# Tuning a minibinder against an McjB C-terminal domain

The starting design is a 94-residue minibinder that lays its first two helices against an Actinomycetes target, the microcin J25-processing protein McjB C-terminal domain-containing protein. All structures and outcomes here are computed, not measured.

Target sequence: MTTPSALVRPSDVPFPRRLAARLALAVAFPLALLPPHRLRAVLAVLRRGAAPASYERAGAARRAVCAVSLYCAGPRGCLPRSLGTALLCRFGGCWPTWCTGVRKVPPFSAHAWVEAEGRPVDEGVPDDYFGRLLTVAPGPSPRKRPLP

Starting binder: DEYEEEAKEFIKAFKEWAKNTESAKDIKEGAEGLFEFLILFNYSLKSILKLMEVFVKKIKSKKALKLFKKLKKAYKKGDEDEFYDLVEKIFRSA

Folding the sequences together gives this model.
């Protein structure tokens, strides 16, 4: 059970970060109501212009989202948690790979998470634990363009 | 149908996994988990019906098969409350 909020407390995350996480979730929860194909289309637009997120930045974003929302911290919250994490990263100009897929090790389950630097962020699993099925990865970094 | 195609990937993965799984309890837990995922991600009733078809065929329970026939009827009627009630009954019967 996740009711005691012992995993990530609001006081463990600075106030400006908590505010940004709440704003990200204010967008994420309505997005979570979209049909899957429309959700992925919206995310494909939102990721435009964002640099790939570092593991550290995606992790900080995920922790902030979980600090301000018990639902996102819980077992049924993977969709808004993953969306909030990606959006909070986007506010800072970066994008993690937003993932959906499956765990085939018993018990079988479907999951939504984010990846950065090729590995799941703070999911507590080995890097190859999930089978990715549908993803929205970052595009090329603007700072990597040859002319500036 | 874009919903059906997307759900196909998840249902296909479940079917392949279940094919190699001997534990009825694990198969039930997996199907229940995927059912919750399909609901949380706003997949169609058709997607859920397809999952239940795969599950019922795998567990080969006479009671679950009878309930699944009722589930198909509820789907055709568009009776969502009855549909979800029957899904729960199928899981409980397994």
């Amino acid at each position: 059970m996740t009711t005691p909020s012992a995993l990530v407390r609001p006081s463990d995350v600075p106030f400006p970060r908590r505010l940004a996480a709440r704003l990200a979730l204010a967008v994420a929860f309505p997005l979570a109501l979209l049909p899957p194909h429309r959700l992925r289309a919206v995310l494909a637009v939102l990721r435009r212009g964002a640099a790939p997120a570092s593991y550290e930045r995606a992790g900080a974003a995920r922790r902030a989202v979980c600090a301000v929302s018990l639902y996102c911290a819980g077992p049924r919250g993977c969709l808004p948690r993953s969306l909030g994490t990606a959006l909070l990263c986007r506010f800072g100009g970066c994008w993690p790979t937003w993932c959906t897929g499956v765990r085939k090790v018993p018990p079988f389950s479907a999951h939504a998470w984010v990846e950065a630097e090729g590995r799941p962020v703070d999911e507590g699993v080995p890097d190859d634990y999930f089978g990715r099925l549908l993803t929205v990865a970052p595009g090329p970094s603007p700072r990597k363009r040859p002319l500036p | 149908d874009e919903y059906e195609e997307e759900a196909k990937e998840f249902i296909k993965a479940f079917k392949e996994w279940a094919k190699n799984t001997e534990s009825a309890k694990d198969i039930k837990e997996g199907a229940e988990g995927l059912f919750e995922f399909l609901i949380l991600f706003n997949y169609s009733l058709k997607s859920i019906l397809k999952l239940m078809e795969v599950f019922v065929k795998k567990i080969k329970s006479k009671k679950a098969l009878k309930l699944f026939k009722k589930l198909k009827k509820a789907y055709k009627k568009g009776d969502e409350d009855e549909f979800y009630d029957l899904v729960e009954k199928i899981f409980r019967s397994a």

On binder helix 1, F10 rests on a sheet surface formed by target T100, G101, V102, A110 and L133. Binder A13, F14, W17 and L34 gather around target F108, an aromatic loop residue. From helix 2, F37 and F41 extend the hydrophobic contact toward target L79. Salt bridges join binder E6 to target R40 and binder E36 to target R76.

Every substitution is in the binder, and each candidate is built on and compared with the current lead, the best design so far.

## E9Q and L34E

E9Q with L34E is predicted to be very harmful. In the lead, E9 only grazes target L133, while binder L34 packs against target F108. The candidate cannot be placed reliably, so the reason is an inference: a carboxylate probably suits that aromatic neighbor poorly.

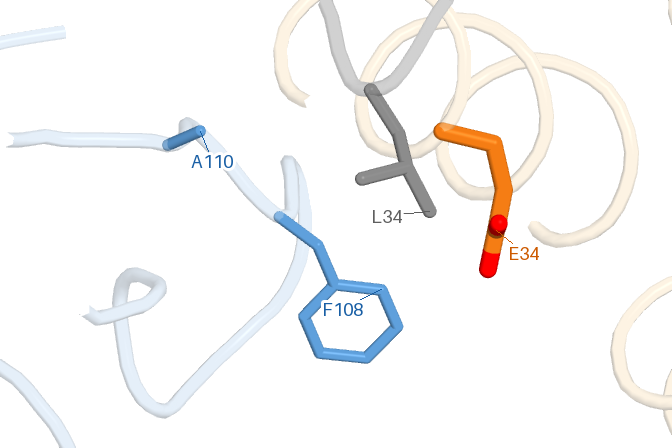
L34E near target F108 and A110, with the old side chain gray, the new one orange and target residues blue. Here and below, any dashes link polar atoms that lie close in one sampled model; some don't hold up in repeat predictions, and the text doesn't count them.

## L34W and F41I

Combining L34W and F41I is also predicted to be very harmful, and no dependable binding arrangement emerges. Both helix 2 positions stay hydrophobic but change shape. Tryptophan may crowd target F108, or the shorter, branched isoleucine may miss target L79 and A112, which F41 reaches.

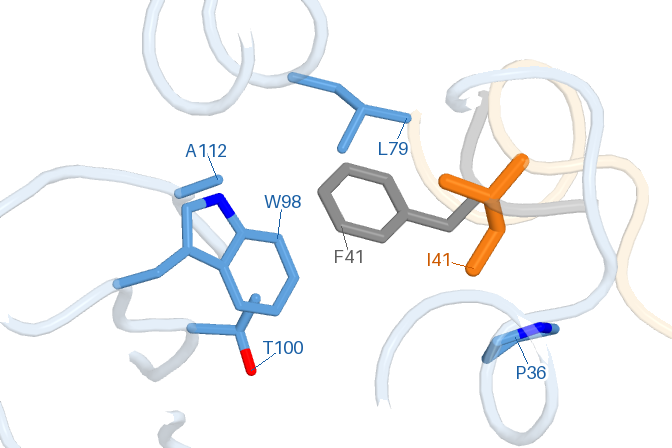
F41I, overlaid on the earlier pose, near target L79, W98, T100 and A112.

## F10I and D26S

The prediction for F10I with D26S is severe harm. Isoleucine removes the ring covering the target sheet, and serine removes a helix 2 charge that only brushes target P106. Without a trustworthy model of the complex, neither can be singled out.

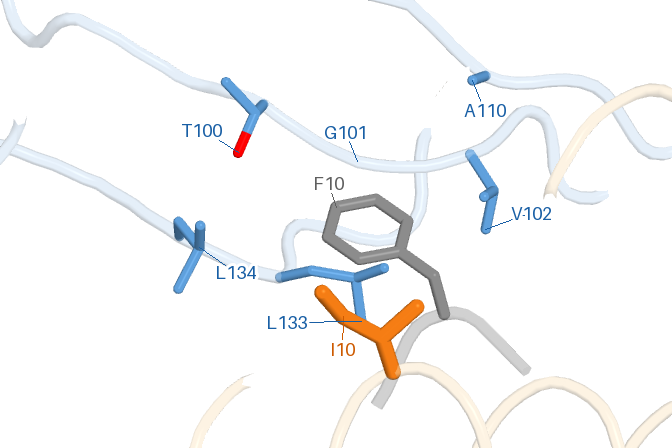
F10I beside target T100, V102, A110 and L133.

## Y3D and L40I

Y3D with L40I is predicted to be helpful, and both enter the current lead. Binder L40 skims target A32, Y71, R76 and L79, whereas I40 settles against L79. Near the binder's N-terminus, D3 gives up the tyrosine's packing against target H37. Better hydrophobic fit at position 40 is plausible, though the aspartate may contribute too.

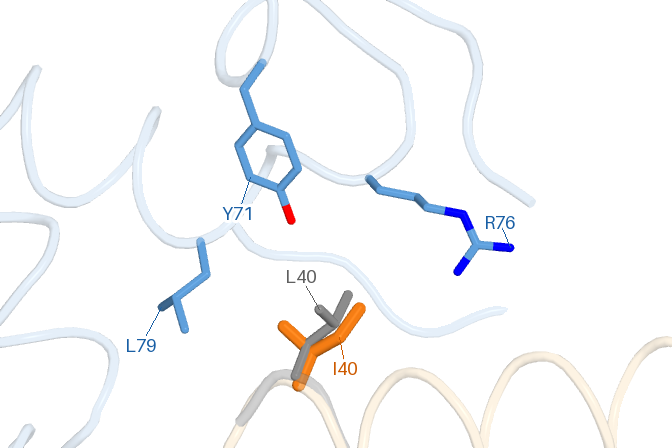
L40I with target Y71, R76 and L79.

## F10Y and A13L

Together, F10Y and A13L are predicted to be strongly harmful. Of the broad target patch under F10, tyrosine keeps only L133. Leucine loses alanine's contacts with target V102 and F108, and binder L34 also leaves F108. Enlarging two neighbors on one helix face may prevent it from seating closely.

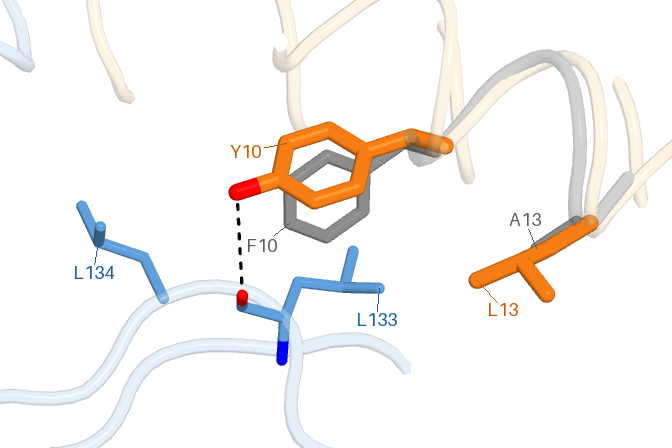
F10Y and A13L near target L133 and L134, with the old binder overlaid on the new pose.

## L34N and E36D

L34N plus E36D is predicted to do major harm, leaving the binder's placement uncertain. Asparagine puts a polar amide where leucine meets target F108, and aspartate shortens the acid that pairs with target R76. Every replacement of binder L34 accompanies a large setback, which suggests leucine fits here, although none is tested alone.

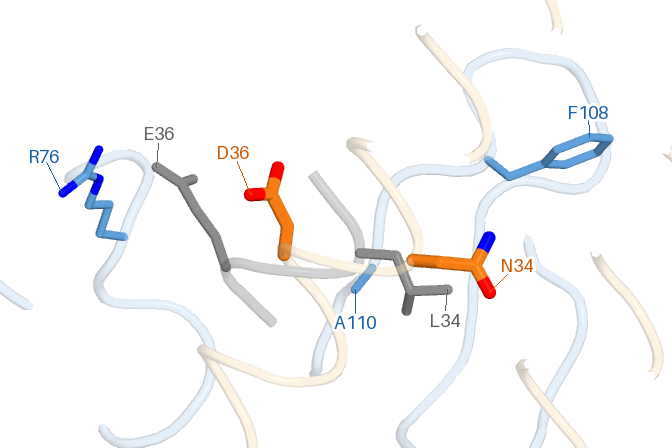
L34N and E36D with target R76, F108 and A110.

## E5K and D26A

The candidate carrying E5K and D26A is predicted to be very harmful and yields no credible complex. The contacts do not explain this: binder E5 has no stable target partner, and D26 hardly reaches target P106.

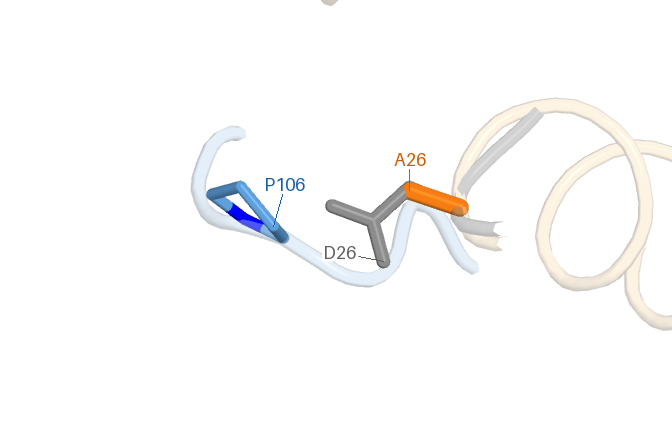
D26A, overlaid on the earlier pose, near target P106.

## A13P and W17S

Severe harm is predicted for A13P with W17S. Both original helix 1 residues touch target F108, and the candidate has no reliable docking position. Proline lacks the backbone NH needed for helical hydrogen bonding, while serine removes a large aromatic surface. Either could undermine this patch.

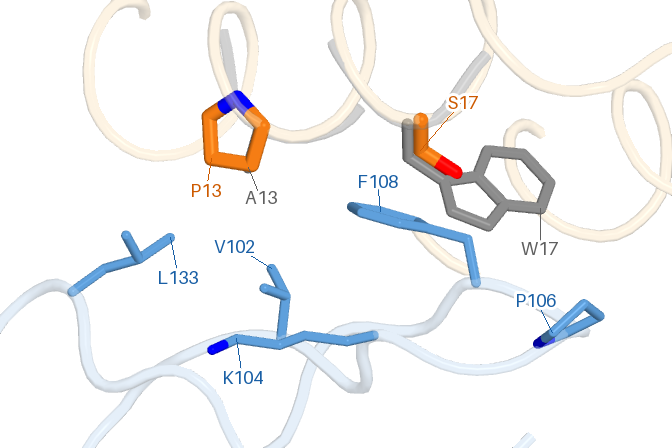
A13P and W17S, overlaid on the earlier pose, near target V102, K104 and F108.

## E5K and E36Y

Pairing E5K with E36Y is predicted to be harmful. Position 5 still makes no lasting contact, while Y36 trades a salt bridge for a glancing touch on target R76. The lost charge pair is a likely cause. Since E5K appears in this milder setback too, it may not account for the whole of the earlier loss with D26A.

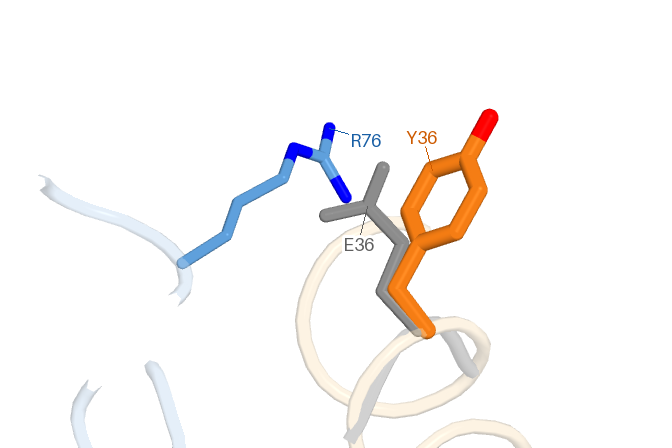
E36Y beside target R76.

## F41M and Y43F

F41M with Y43F is predicted to be helpful, and the current lead takes both. M41 keeps target L79 and T100 but releases W98 and A112. In the following loop, F43 stays against target P36 without the tyrosine hydroxyl.

Binder F37 gains target T100, while binder N42 loses a hydrogen bond to the backbone of target L34. Flexible methionine and a less polar ring may let this hydrophobic region settle better, but their contributions cannot be separated.

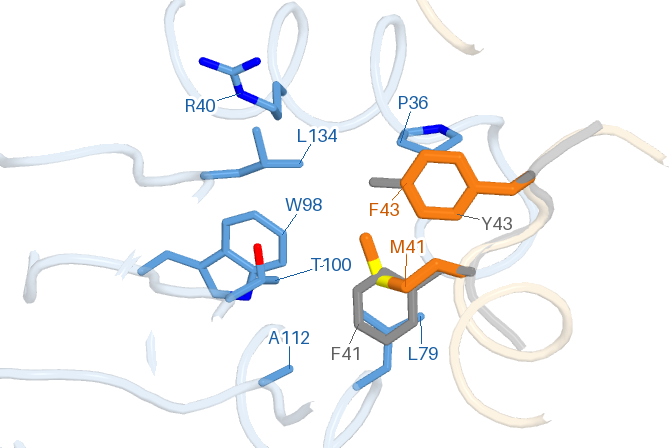
F41M and Y43F among target P36, L79, W98, T100 and L134.

## E9L and F10V

E9L and F10V are predicted to be helpful as a pair, and both are carried forward. The immediate contacts would not suggest it: V10 gives up the ring's whole patch, and L9 only grazes target R40 and L134, much as E9 grazes L133.

The binder shifts, however. Its E2 now packs against target P35 and forms a backbone-to-backbone hydrogen bond with target H37. Binder A13, F14 and L34 leave target F108, and binder E29 moves against it. The benefit may come from this new seating.

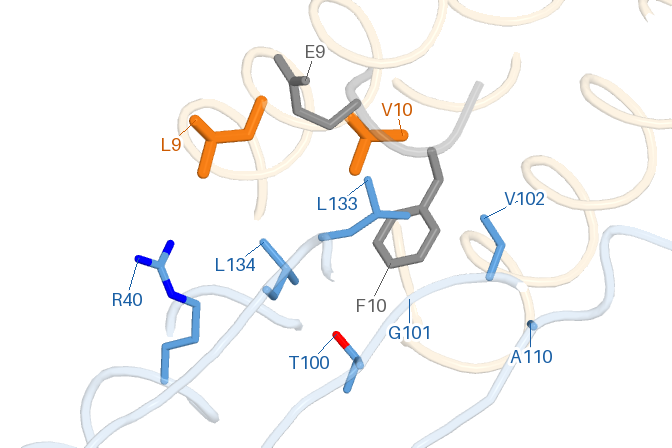
F10V and E9L near target R40, V102, L133 and L134.

## E2P and W17M

E2P with W17M is predicted to be harmful. P2 rests against target H37 but loses the backbone hydrogen bond there, along with the salt bridge to target R38. Proline offers neither a backbone NH nor a charge. M17 also loses tryptophan's contact with target F108, so either end of the interface could be responsible.

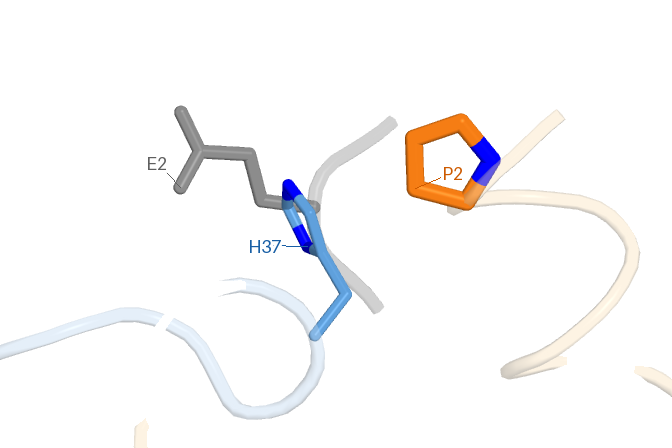
E2P beside target H37, with the old binder overlaid on the new pose.

## V10F and G33D

V10F plus G33D is predicted to be harmless, with no clear gain, so the current lead stays. The restored ring covers the target sheet again. On helix 2, where glycine makes only faint contact, D33 hydrogen-bonds to target S109 and the backbone of A110. The binder shifts, and E2 loses its backbone bond to target H37 and salt bridge to R38. The gains and losses appear to cancel.

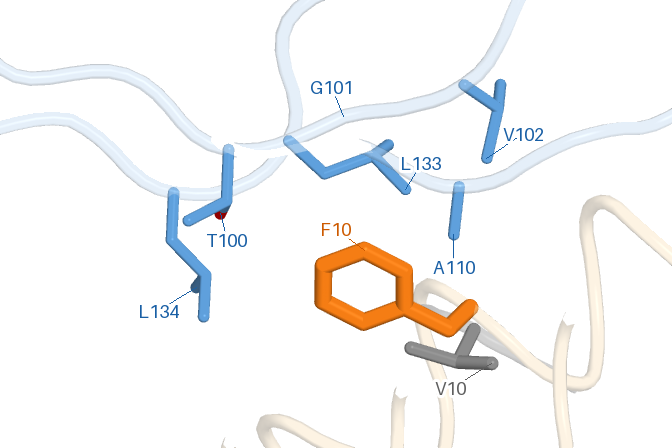
V10F near target T100, A110 and L133, with the old binder overlaid on the new pose.

## V10F and W17M

Combining V10F with W17M is predicted to be essentially neutral, and neither is kept. F10 regains the sheet, and M17 maintains contact with target F108. Binder A13 returns to target V102 and F108 as the pose shifts, but E2 loses its backbone bond to target H37. This again suggests an alternative seating of similar quality.

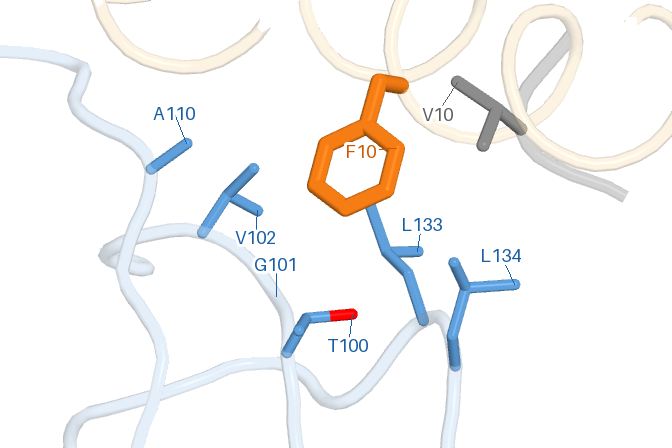
V10F with target T100, V102, A110 and L134.

## E6D and A94V

E6D with A94V is predicted to be very harmful. The binder's C-terminal residue has no lasting contact in either form. D6 keeps the salt bridge to target R40 but stops packing against H37 and R40, and binder E2 loses its hold on target P35 and the H37 backbone. The shorter acid may preserve its charge pair at the cost of displacing the N-terminus.

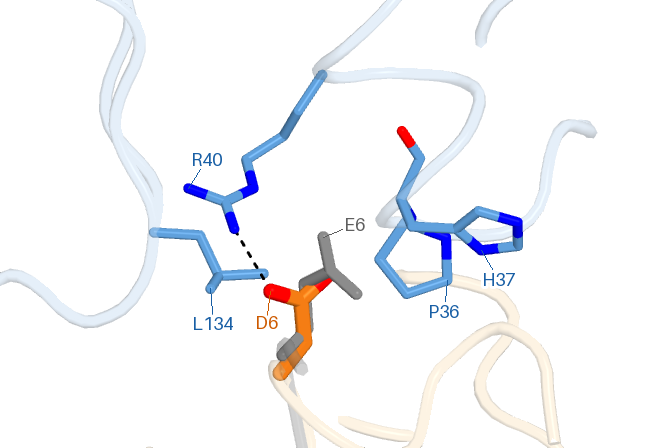
E6D among target P36, H37, R40 and L134.

## W17M and G33D

Major harm is predicted when W17M joins G33D, and no convincing complex results. In the lead, W17 packs against target F108 and G33 lies close by. Each substitution is tolerated alongside V10F, so the seating associated with F10 may accommodate changes that the V10 design cannot.

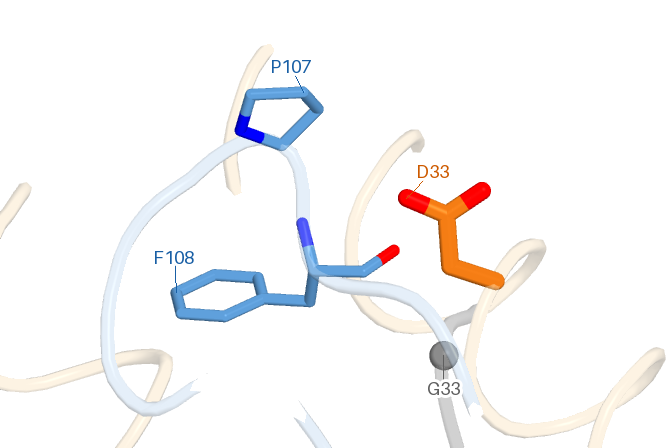
G33D near target P107 and F108.

## E6D and I40D

E6D with I40D is predicted to be strongly harmful. D6 still pairs with target R40 but loses the hydrogen bond to H37, and binder E2 again loses target P35 and its backbone bond. D40, like isoleucine, only skims target L79 and A110, but brings a charge to these nonpolar residues. The repeated disturbance points toward E6D without isolating it.

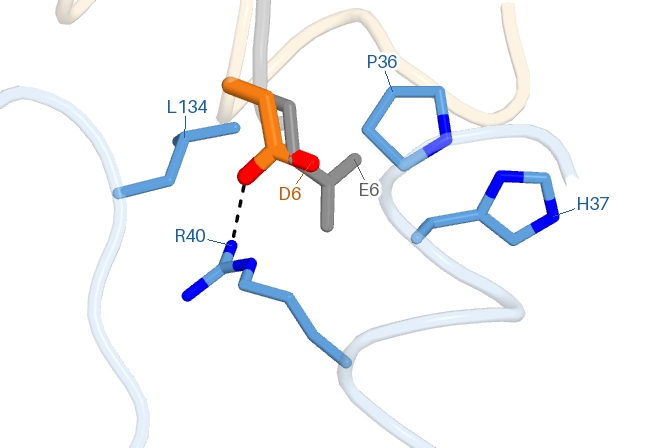
E6D beside target P36, H37, R40 and L134.

## The final design: Y3D, E9L, F10V, L40I, F41M and Y43F

The best design overall is the lead established by E9L and F10V. It is predicted to be far better than the start, with a confidently modelled interface.

Final binder: DEDEEEAKLVIKAFKEWAKNTESAKDIKEGAEGLFEFLIIMNFSLKSILKLMEVFVKKIKSKKALKLFKKLKKAYKKGDEDEFYDLVEKIFRSA

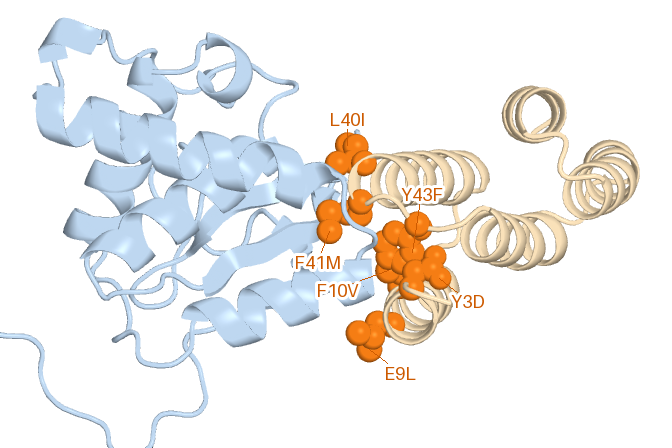
The final complex, with the target pale blue, the binder pale orange and side chains that differ from the start as orange spheres.

## What this target wants from a binder

The predictions favor an acidic N-terminal region, with glutamates at binder positions 2 and 6 pairing with target R38 and R40 and hydrogen-bonding to H37. They also favor a hydrophobic center: binder F37 on the sheet around target T100, A110 and L133, M41 against target L79, W98 and T100, and F43 against target P36 and L134. Binder W17 and E29 cover target F108. Polar side chains secure the target backbone, with binder E36 bonding to A110 and binder N42 to A32 and L34.

Binder position 10 depends on context, accepting valine or phenylalanine in different seatings. Because the substitutions come in pairs, the cautions are tentative. The predictions argue against shortening binder E6, placing proline at 2 or 13, enlarging A13, adding charge at 40, or replacing D26, L34 or E36. With valine at 10, they favor keeping W17 and G33 beside the target's F108 loop.